Q: The target is a muconolactone isomerase domain-containing protein from Chryseobacterium: MIKMKTVIANVINDLAKIPNLDELMPKEMARATELVEQGTLKHLFIKDDHMGAVLVLANVNAEEAKKVMESFPMFPHFQEIIYTETEQSF

The starting binder is an antibody Fv: VH: QVQLVQSGAEVKKPGSSVKVSCKASGYTFSESAIHWVRQAPGQGLEWMGIIILFLDITYYNQRFKGRVTITADESTSTAYMELSSLRSEDTAVYYCARVDTDNPARYYWGQGTLVTVSS VL: DIVMTQTPLSLSVTPGQPASISCRSSQSLLDSDGDTQLHWYLQKPGQSPQLLIYKVSDRVSGVPDRFSGSGSGTDFTLKISRVEAEDVGVYYCMQKLQIEDTFGQGTKLEIK

This is the structural model for those sequences.
């Protein structure tokens, strides 16, 4: 049985540096919600230092994961995204 | 088959609270989100808020100014919407809804719960 | 918040004649993916609202081709080429660009 392919997207992001955060956050949440409802976004972890998040993206390869992350309204403000291809064991 | 079954109609007095339930079946409740939308008699649709179960996040329409609380019980696959400090203009049909996994623009609606607020 | 404004609020149409409903948003509904988050719902009498057209112009499976959507930016139109009795109800445009979904006021379509 083929296990679920996942990509971990580790985002480095400083919300304090984002102009018009109040306008962007509702749009960011709409995109995140859409990805949850589609089954693409399985986990979202907010970092303890509040300098970003870790996203678990399901059923995507590395190139598809990059497109998903580029679809976020805040993408131009992300300082860095580190992608790790994984296979969910459990 | 995806189903959302809501609690029955309620008659409430101004200043009280109402809690409407929405029991989900036919899908994995913990991996979804539940929206709440109301419709006053003869009026349009008003989005109230969402609970995103997988992320444990709620988001509310600011118009309700903290009067709305959305919760869920994963063990019973049931979402709840509580509206406090009721006013006569809160008389409406309250819907819970989930989004289609294949088309996120499509809502699947509960049957609606009429809440009547009268003095 | 994104305000959605529909015109007209009421239509009375002779069967077989066309109908046109306009929707204007207070800001562009183009998302970062290049999709426009403008959708049309129909609420028939006694029913919950049902999706008719999504992303401006895409018909839901089973929706007759006499329904068409168009527009871009902030200006959108729903057209019914030949109105039938089953088309009676209230039409809503709706945006999903931001988390707080907002609906137009609704356009009530009646047969005269």

Where do they meet?

A: Mainly along the target's helical stretch from Pro26 to Gln38, with the strand from Lys42 to Leu44 and a patch around Ser71. Numbering is sequential along each chain. All structures and outcomes are computed, not measured: each change in binding reflects how a structure prediction model rates that variant's interface.

Q: What does heavy-chain P104A do?

A: Predicted binding is essentially unchanged. Proline and alanine both rest against target Glu34 from this CDR-H3 position, so the ring seems unnecessary for that contact. The starting design stays.

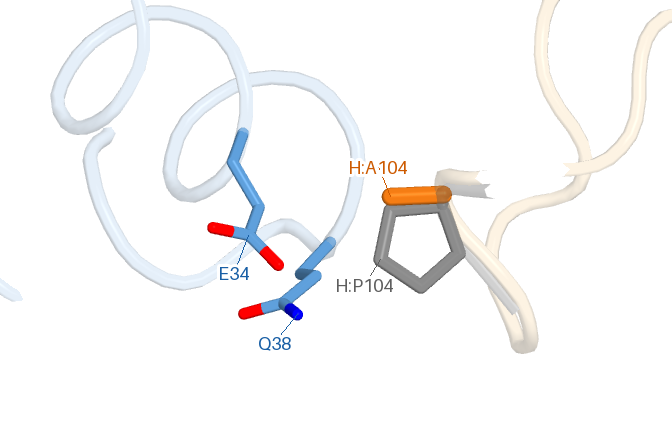
Heavy-chain P104A near target Glu34 and Gln38, with the old side chain gray, the new one orange and target residues blue. Only one of the repeated predictions is pictured each time, with dashes for its possible hydrogen bonds; the text goes by what most predictions agree on, which may be fewer bonds.

Q: And heavy-chain E31S/Y59W?

A: The model rates it about the same, and it is not kept. Serine gives up the CDR-H1 salt bridge to target Lys42. In CDR-H2, tryptophan covers target Met25, Pro26 and Met29, where tyrosine only grazed Pro26. Light-chain Gln98 also loses its packing against target Lys27. Gains and losses may cancel.

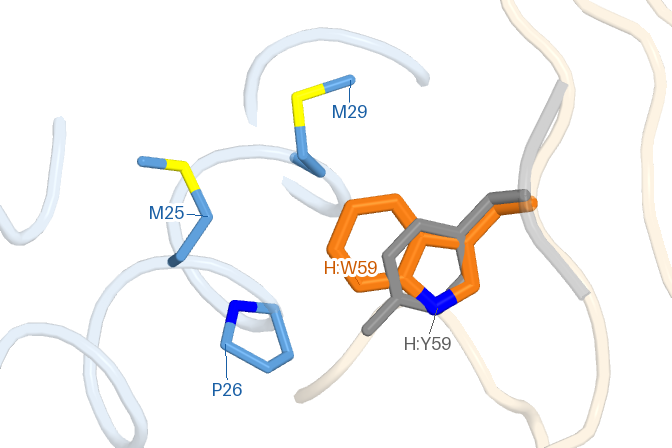
Heavy-chain Y59W beside target Met25, Pro26 and Met29.

Q: What about heavy-chain I52L/V99N with light-chain I99Y?

A: This is predicted to impair binding severely and is dropped. Originally, heavy-chain Ile52 meets target Thr33 and Val36, heavy-chain Val99 meets target Glu37, and light-chain Ile99 lies against target Met29 and Ala30. The model cannot place the variant reliably, so there are no new contacts to compare. Tyrosine may be too bulky or asparagine too polar, but no single mutation can be blamed.

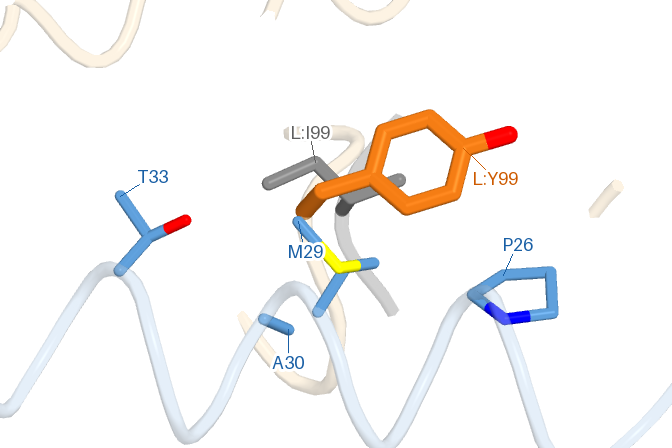
Light-chain I99Y laid onto the earlier design's pose, near target Pro26, Met29, Ala30 and Thr33.

Q: How does heavy-chain T101L with light-chain D33I/I99Q fare?

A: It is about as likely to bind, by the model, though in a different pose. Heavy-chain Leu101 meets target Pro26, whereas threonine skimmed Glu37 and Gln38. Light-chain position 33 trades a salt bridge with target Arg31 for contact with His77, and light-chain Gln99 hydrogen-bonds to the target backbone at Leu15 and Ile18. The rearrangement brings no advantage, so the starting design remains.

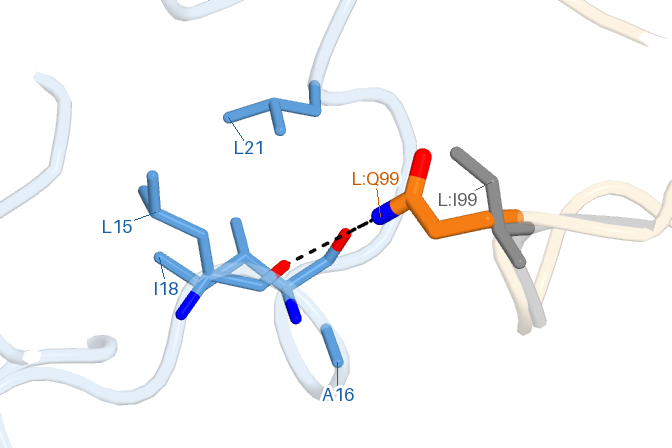
Light-chain I99Q near target Leu15, Ala16, Ile18 and Leu21, with the old binder laid onto the new pose.

Q: What happens with heavy-chain I52L and light-chain D33A?

A: The pair is predicted to improve binding, giving the best design so far. Leucine keeps the contact with target Thr33 but not Val36, and alanine loses the salt bridge to target Arg31. Elsewhere, heavy-chain Tyr59 gains contact with target Met29, and target Glu37 hydrogen-bonds to the backbone of heavy-chain Ala33 instead of heavy-chain His35. The interface may settle better overall, but the mutated residues' own contacts do not explain the gain.

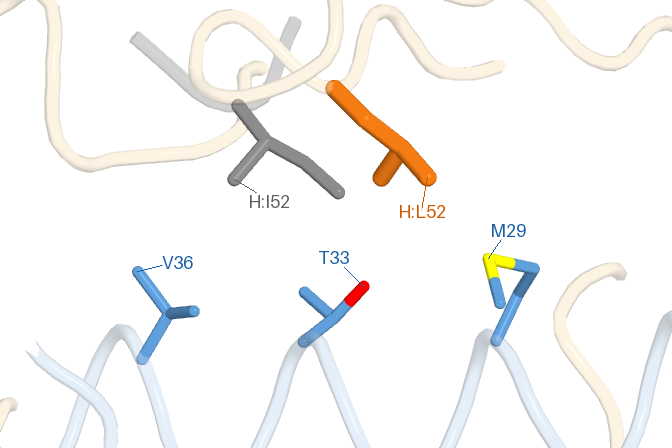
Heavy-chain I52L with target Met29, Thr33 and Val36.

Q: On that background, what does light-chain L97E/E100P do?

A: Binding becomes more likely, by the model, and both CDR-L3 mutations carry forward. Glutamate at 97 keeps leucine's contact with target Lys27 and adds a salt bridge, while heavy-chain His35 regains its hydrogen bond to target Glu37. Neither residue at light-chain 100 steadily touches the target, though proline could stiffen the loop. Either mutation might be responsible.

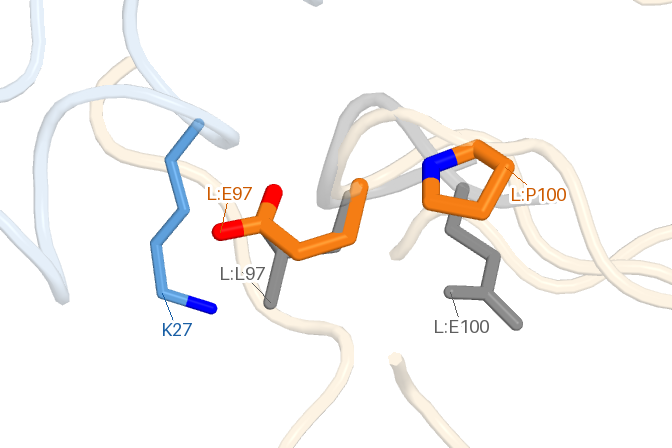
Light-chain L97E/E100P with target Lys27.

Q: And heavy-chain F54Q alone?

A: It is predicted to improve binding and is kept. Phenylalanine lies against target Lys42 and His43; glutamine contacts target Val36 and Lys42 and hydrogen-bonds to the latter's backbone. An amide can satisfy a strand's exposed backbone group, as a phenyl ring cannot, which plausibly explains the gain.

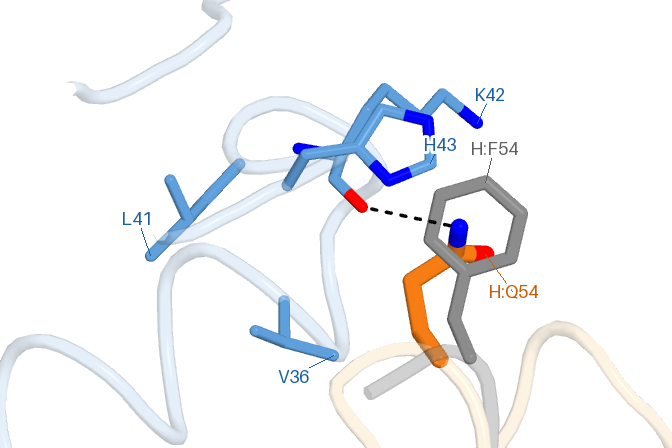
Heavy-chain F54Q among target Val36, Leu41, Lys42 and His43.

Q: What comes of heavy-chain Y107V with light-chain E97L/Q98E?

A: Predicted binding improves, making this the best design so far. The salt bridge to target Lys27 moves from light-chain position 97 to 98, replacing glutamine's hydrogen bond, while the restored leucine still touches that lysine. Light-chain Gln37 gains a hydrogen bond to target Glu34, although light-chain Asp35 brings a like charge near it. Position 98 may suit the acid better, but heavy-chain position 107, without steady target contact before or after, could contribute indirectly.

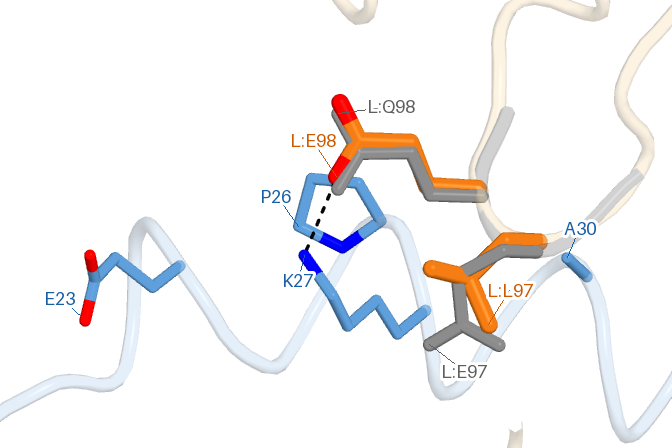
Light-chain E97L/Q98E near target Glu23, Pro26, Lys27 and Ala30.

Q: What if heavy-chain L52I restores the isoleucine?

A: The prediction hardly moves, so leucine stays. Isoleucine touches target Val36 as well as Thr33, but either aliphatic side chain seems adequate. This hints that light-chain D33A mattered more in the earlier pair, though the background has since changed.

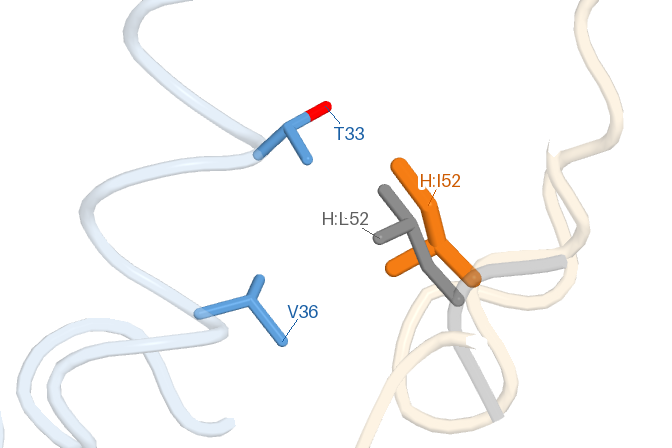
Heavy-chain L52I beside target Thr33 and Val36.

Q: How about light-chain K96I/L97D?

A: The variant is far less likely to bind, by the model, and is set aside. Light-chain Lys96 had a salt bridge to target Glu37. In the altered pose, isoleucine lies against target Glu37 and Gln38 with no charge to offer, and aspartate loses leucine's contact with target Lys27. Removing a positive charge and adding a negative one probably suits this acidic part of the helix poorly.

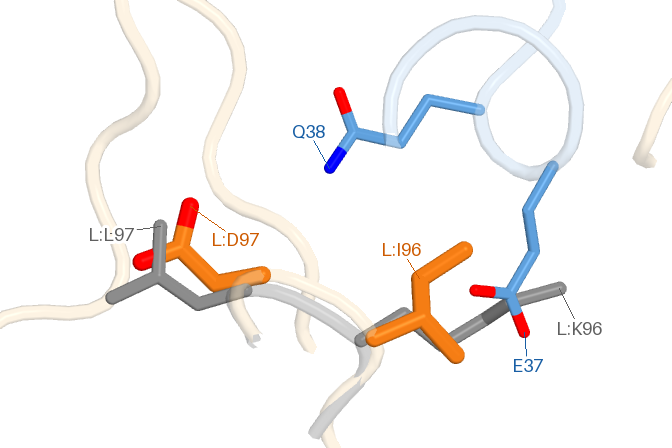
Light-chain K96I/L97D near target Glu37 and Gln38, with the old binder laid onto the new pose.

Q: What does the trial of heavy-chain H35N/I50R/T101S show?

A: A large predicted loss of binding, so none is kept. Asparagine loses histidine's hydrogen bond to target Glu37, and the pose changes. Arginine reaches the target backbone at Pro19, whereas isoleucine sat near Thr33 and Glu37; serine grazes target Pro26 rather than the helix's end. The lost bond or crowding by arginine could be the cause.

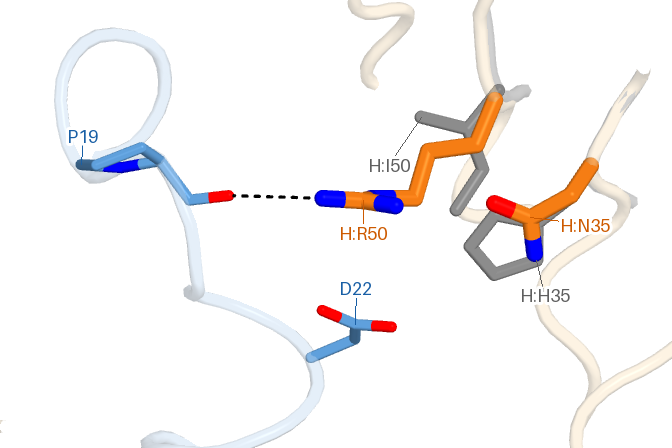
Heavy-chain H35N/I50R near target Pro19 and Asp22, with the old binder laid onto the new pose.

Q: And heavy-chain I57W with light-chain L97Q?

A: Modelled binding stays level, and neither carries forward. Tryptophan makes fuller contact with target Leu44 than isoleucine does, while glutamine only brushes target Lys27, which leucine lay against. These changes may offset each other or simply matter little.

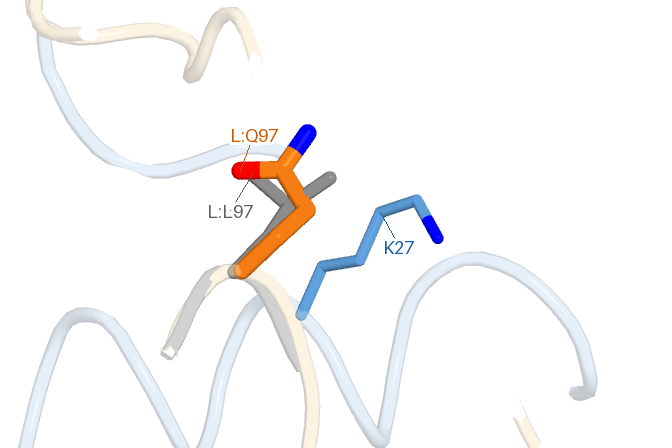
Light-chain L97Q beside target Lys27.

Q: What is the effect of light-chain S32D/K96Y?

A: It is predicted to impair binding greatly and is dropped. The pose shifts: light-chain position 32 leaves target Ser71, and tyrosine contacts target Asn20 and Asp22 in place of lysine's salt bridge to Glu37. Both variants replacing light-chain Lys96 fare badly, suggesting that it anchors the pose, though neither changes it alone.

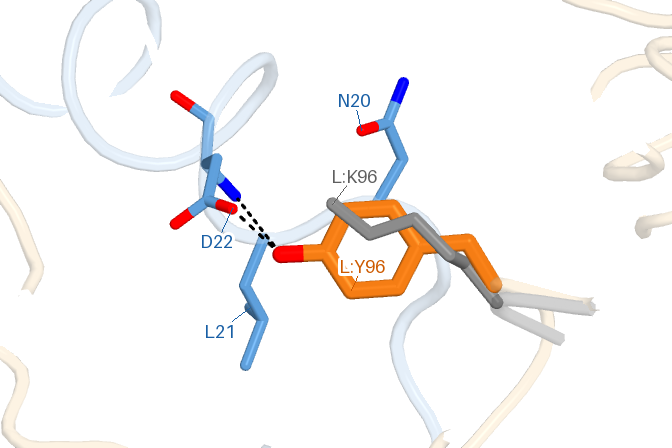
Light-chain K96Y near target Asn20, Leu21 and Asp22, with the old binder laid onto the new pose.

Q: What about heavy-chain Y59F with light-chain L97Q?

A: The model sees little difference, and the best design so far stands. Phenylalanine meets target Met29 as tyrosine does, so the hydroxyl looks dispensable. Glutamine again loosens the contact with target Lys27 at no evident cost.

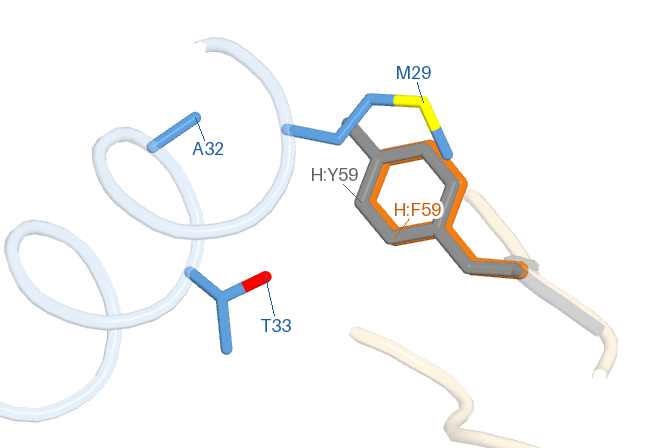
Heavy-chain Y59F with target Met29, Ala32 and Thr33.

Q: And heavy-chain I57M/T101L with light-chain A33K?

A: Predicted binding is comparable, so these are not adopted. Methionine and leucine turn glancing contacts into closer ones with target Leu44 and Glu37, respectively. Unlike alanine, lysine forms a salt bridge to target Glu34, but it also approaches the positive target Arg31, so repulsion may offset attraction.

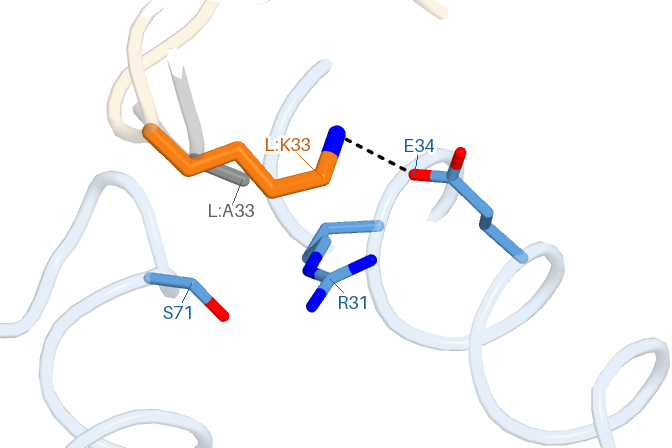
Light-chain A33K among target Arg31, Glu34 and Ser71.

Q: Which design ranks highest overall?

A: The one with heavy-chain I52L/F54Q/Y107V and light-chain D33A/Q98E/E100P: VH: QVQLVQSGAEVKKPGSSVKVSCKASGYTFSESAIHWVRQAPGQGLEWMGIILLQLDITYYNQRFKGRVTITADESTSTAYMELSSLRSEDTAVYYCARVDTDNPARVYWGQGTLVTVSS VL: DIVMTQTPLSLSVTPGQPASISCRSSQSLLDSAGDTQLHWYLQKPGQSPQLLIYKVSDRVSGVPDRFSGSGSGTDFTLKISRVEAEDVGVYYCMQKLEIPDTFGQGTKLEIK

By the model, it is far more likely to bind than the starting design, and its interface is confidently predicted.

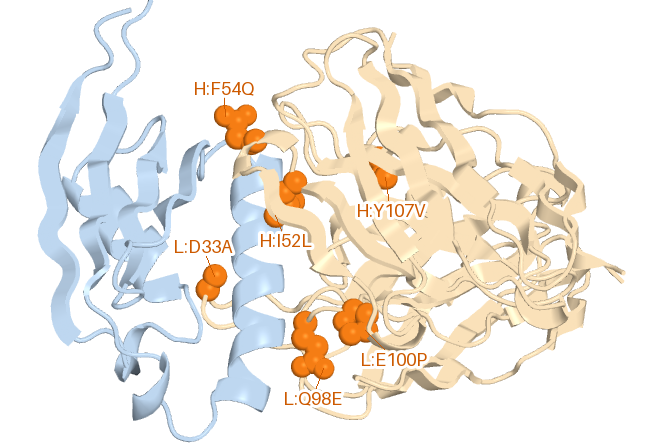
The whole final complex, with the target pale blue, the binder pale orange and side chains that differ from the start as orange spheres.

Q: What does this target want from a binder?

A: The predictions favor complementary partners along the helix: light-chain Glu98 for target Lys27, light-chain Lys96 and heavy-chain His35 for target Glu37, and light-chain Lys55 and Gln37 for target Glu34. At the strand, they favor an amide at heavy-chain 54 that reaches the backbone of target Lys42, the only gain traced to a single mutation.

They also favor moderate hydrophobic coverage: aliphatic residues at heavy-chain 52 and 55 against target Thr33, Val36 and Leu44, with an aromatic at heavy-chain 59 and isoleucine at light-chain 99 around target Met29. Extra bulk at heavy-chain 57, 59 or 101 brings no predicted benefit in the combinations tried. The changes to avoid are those that remove the partners of target Glu37 or risk crowding the helix, although that evidence comes only from combined mutations.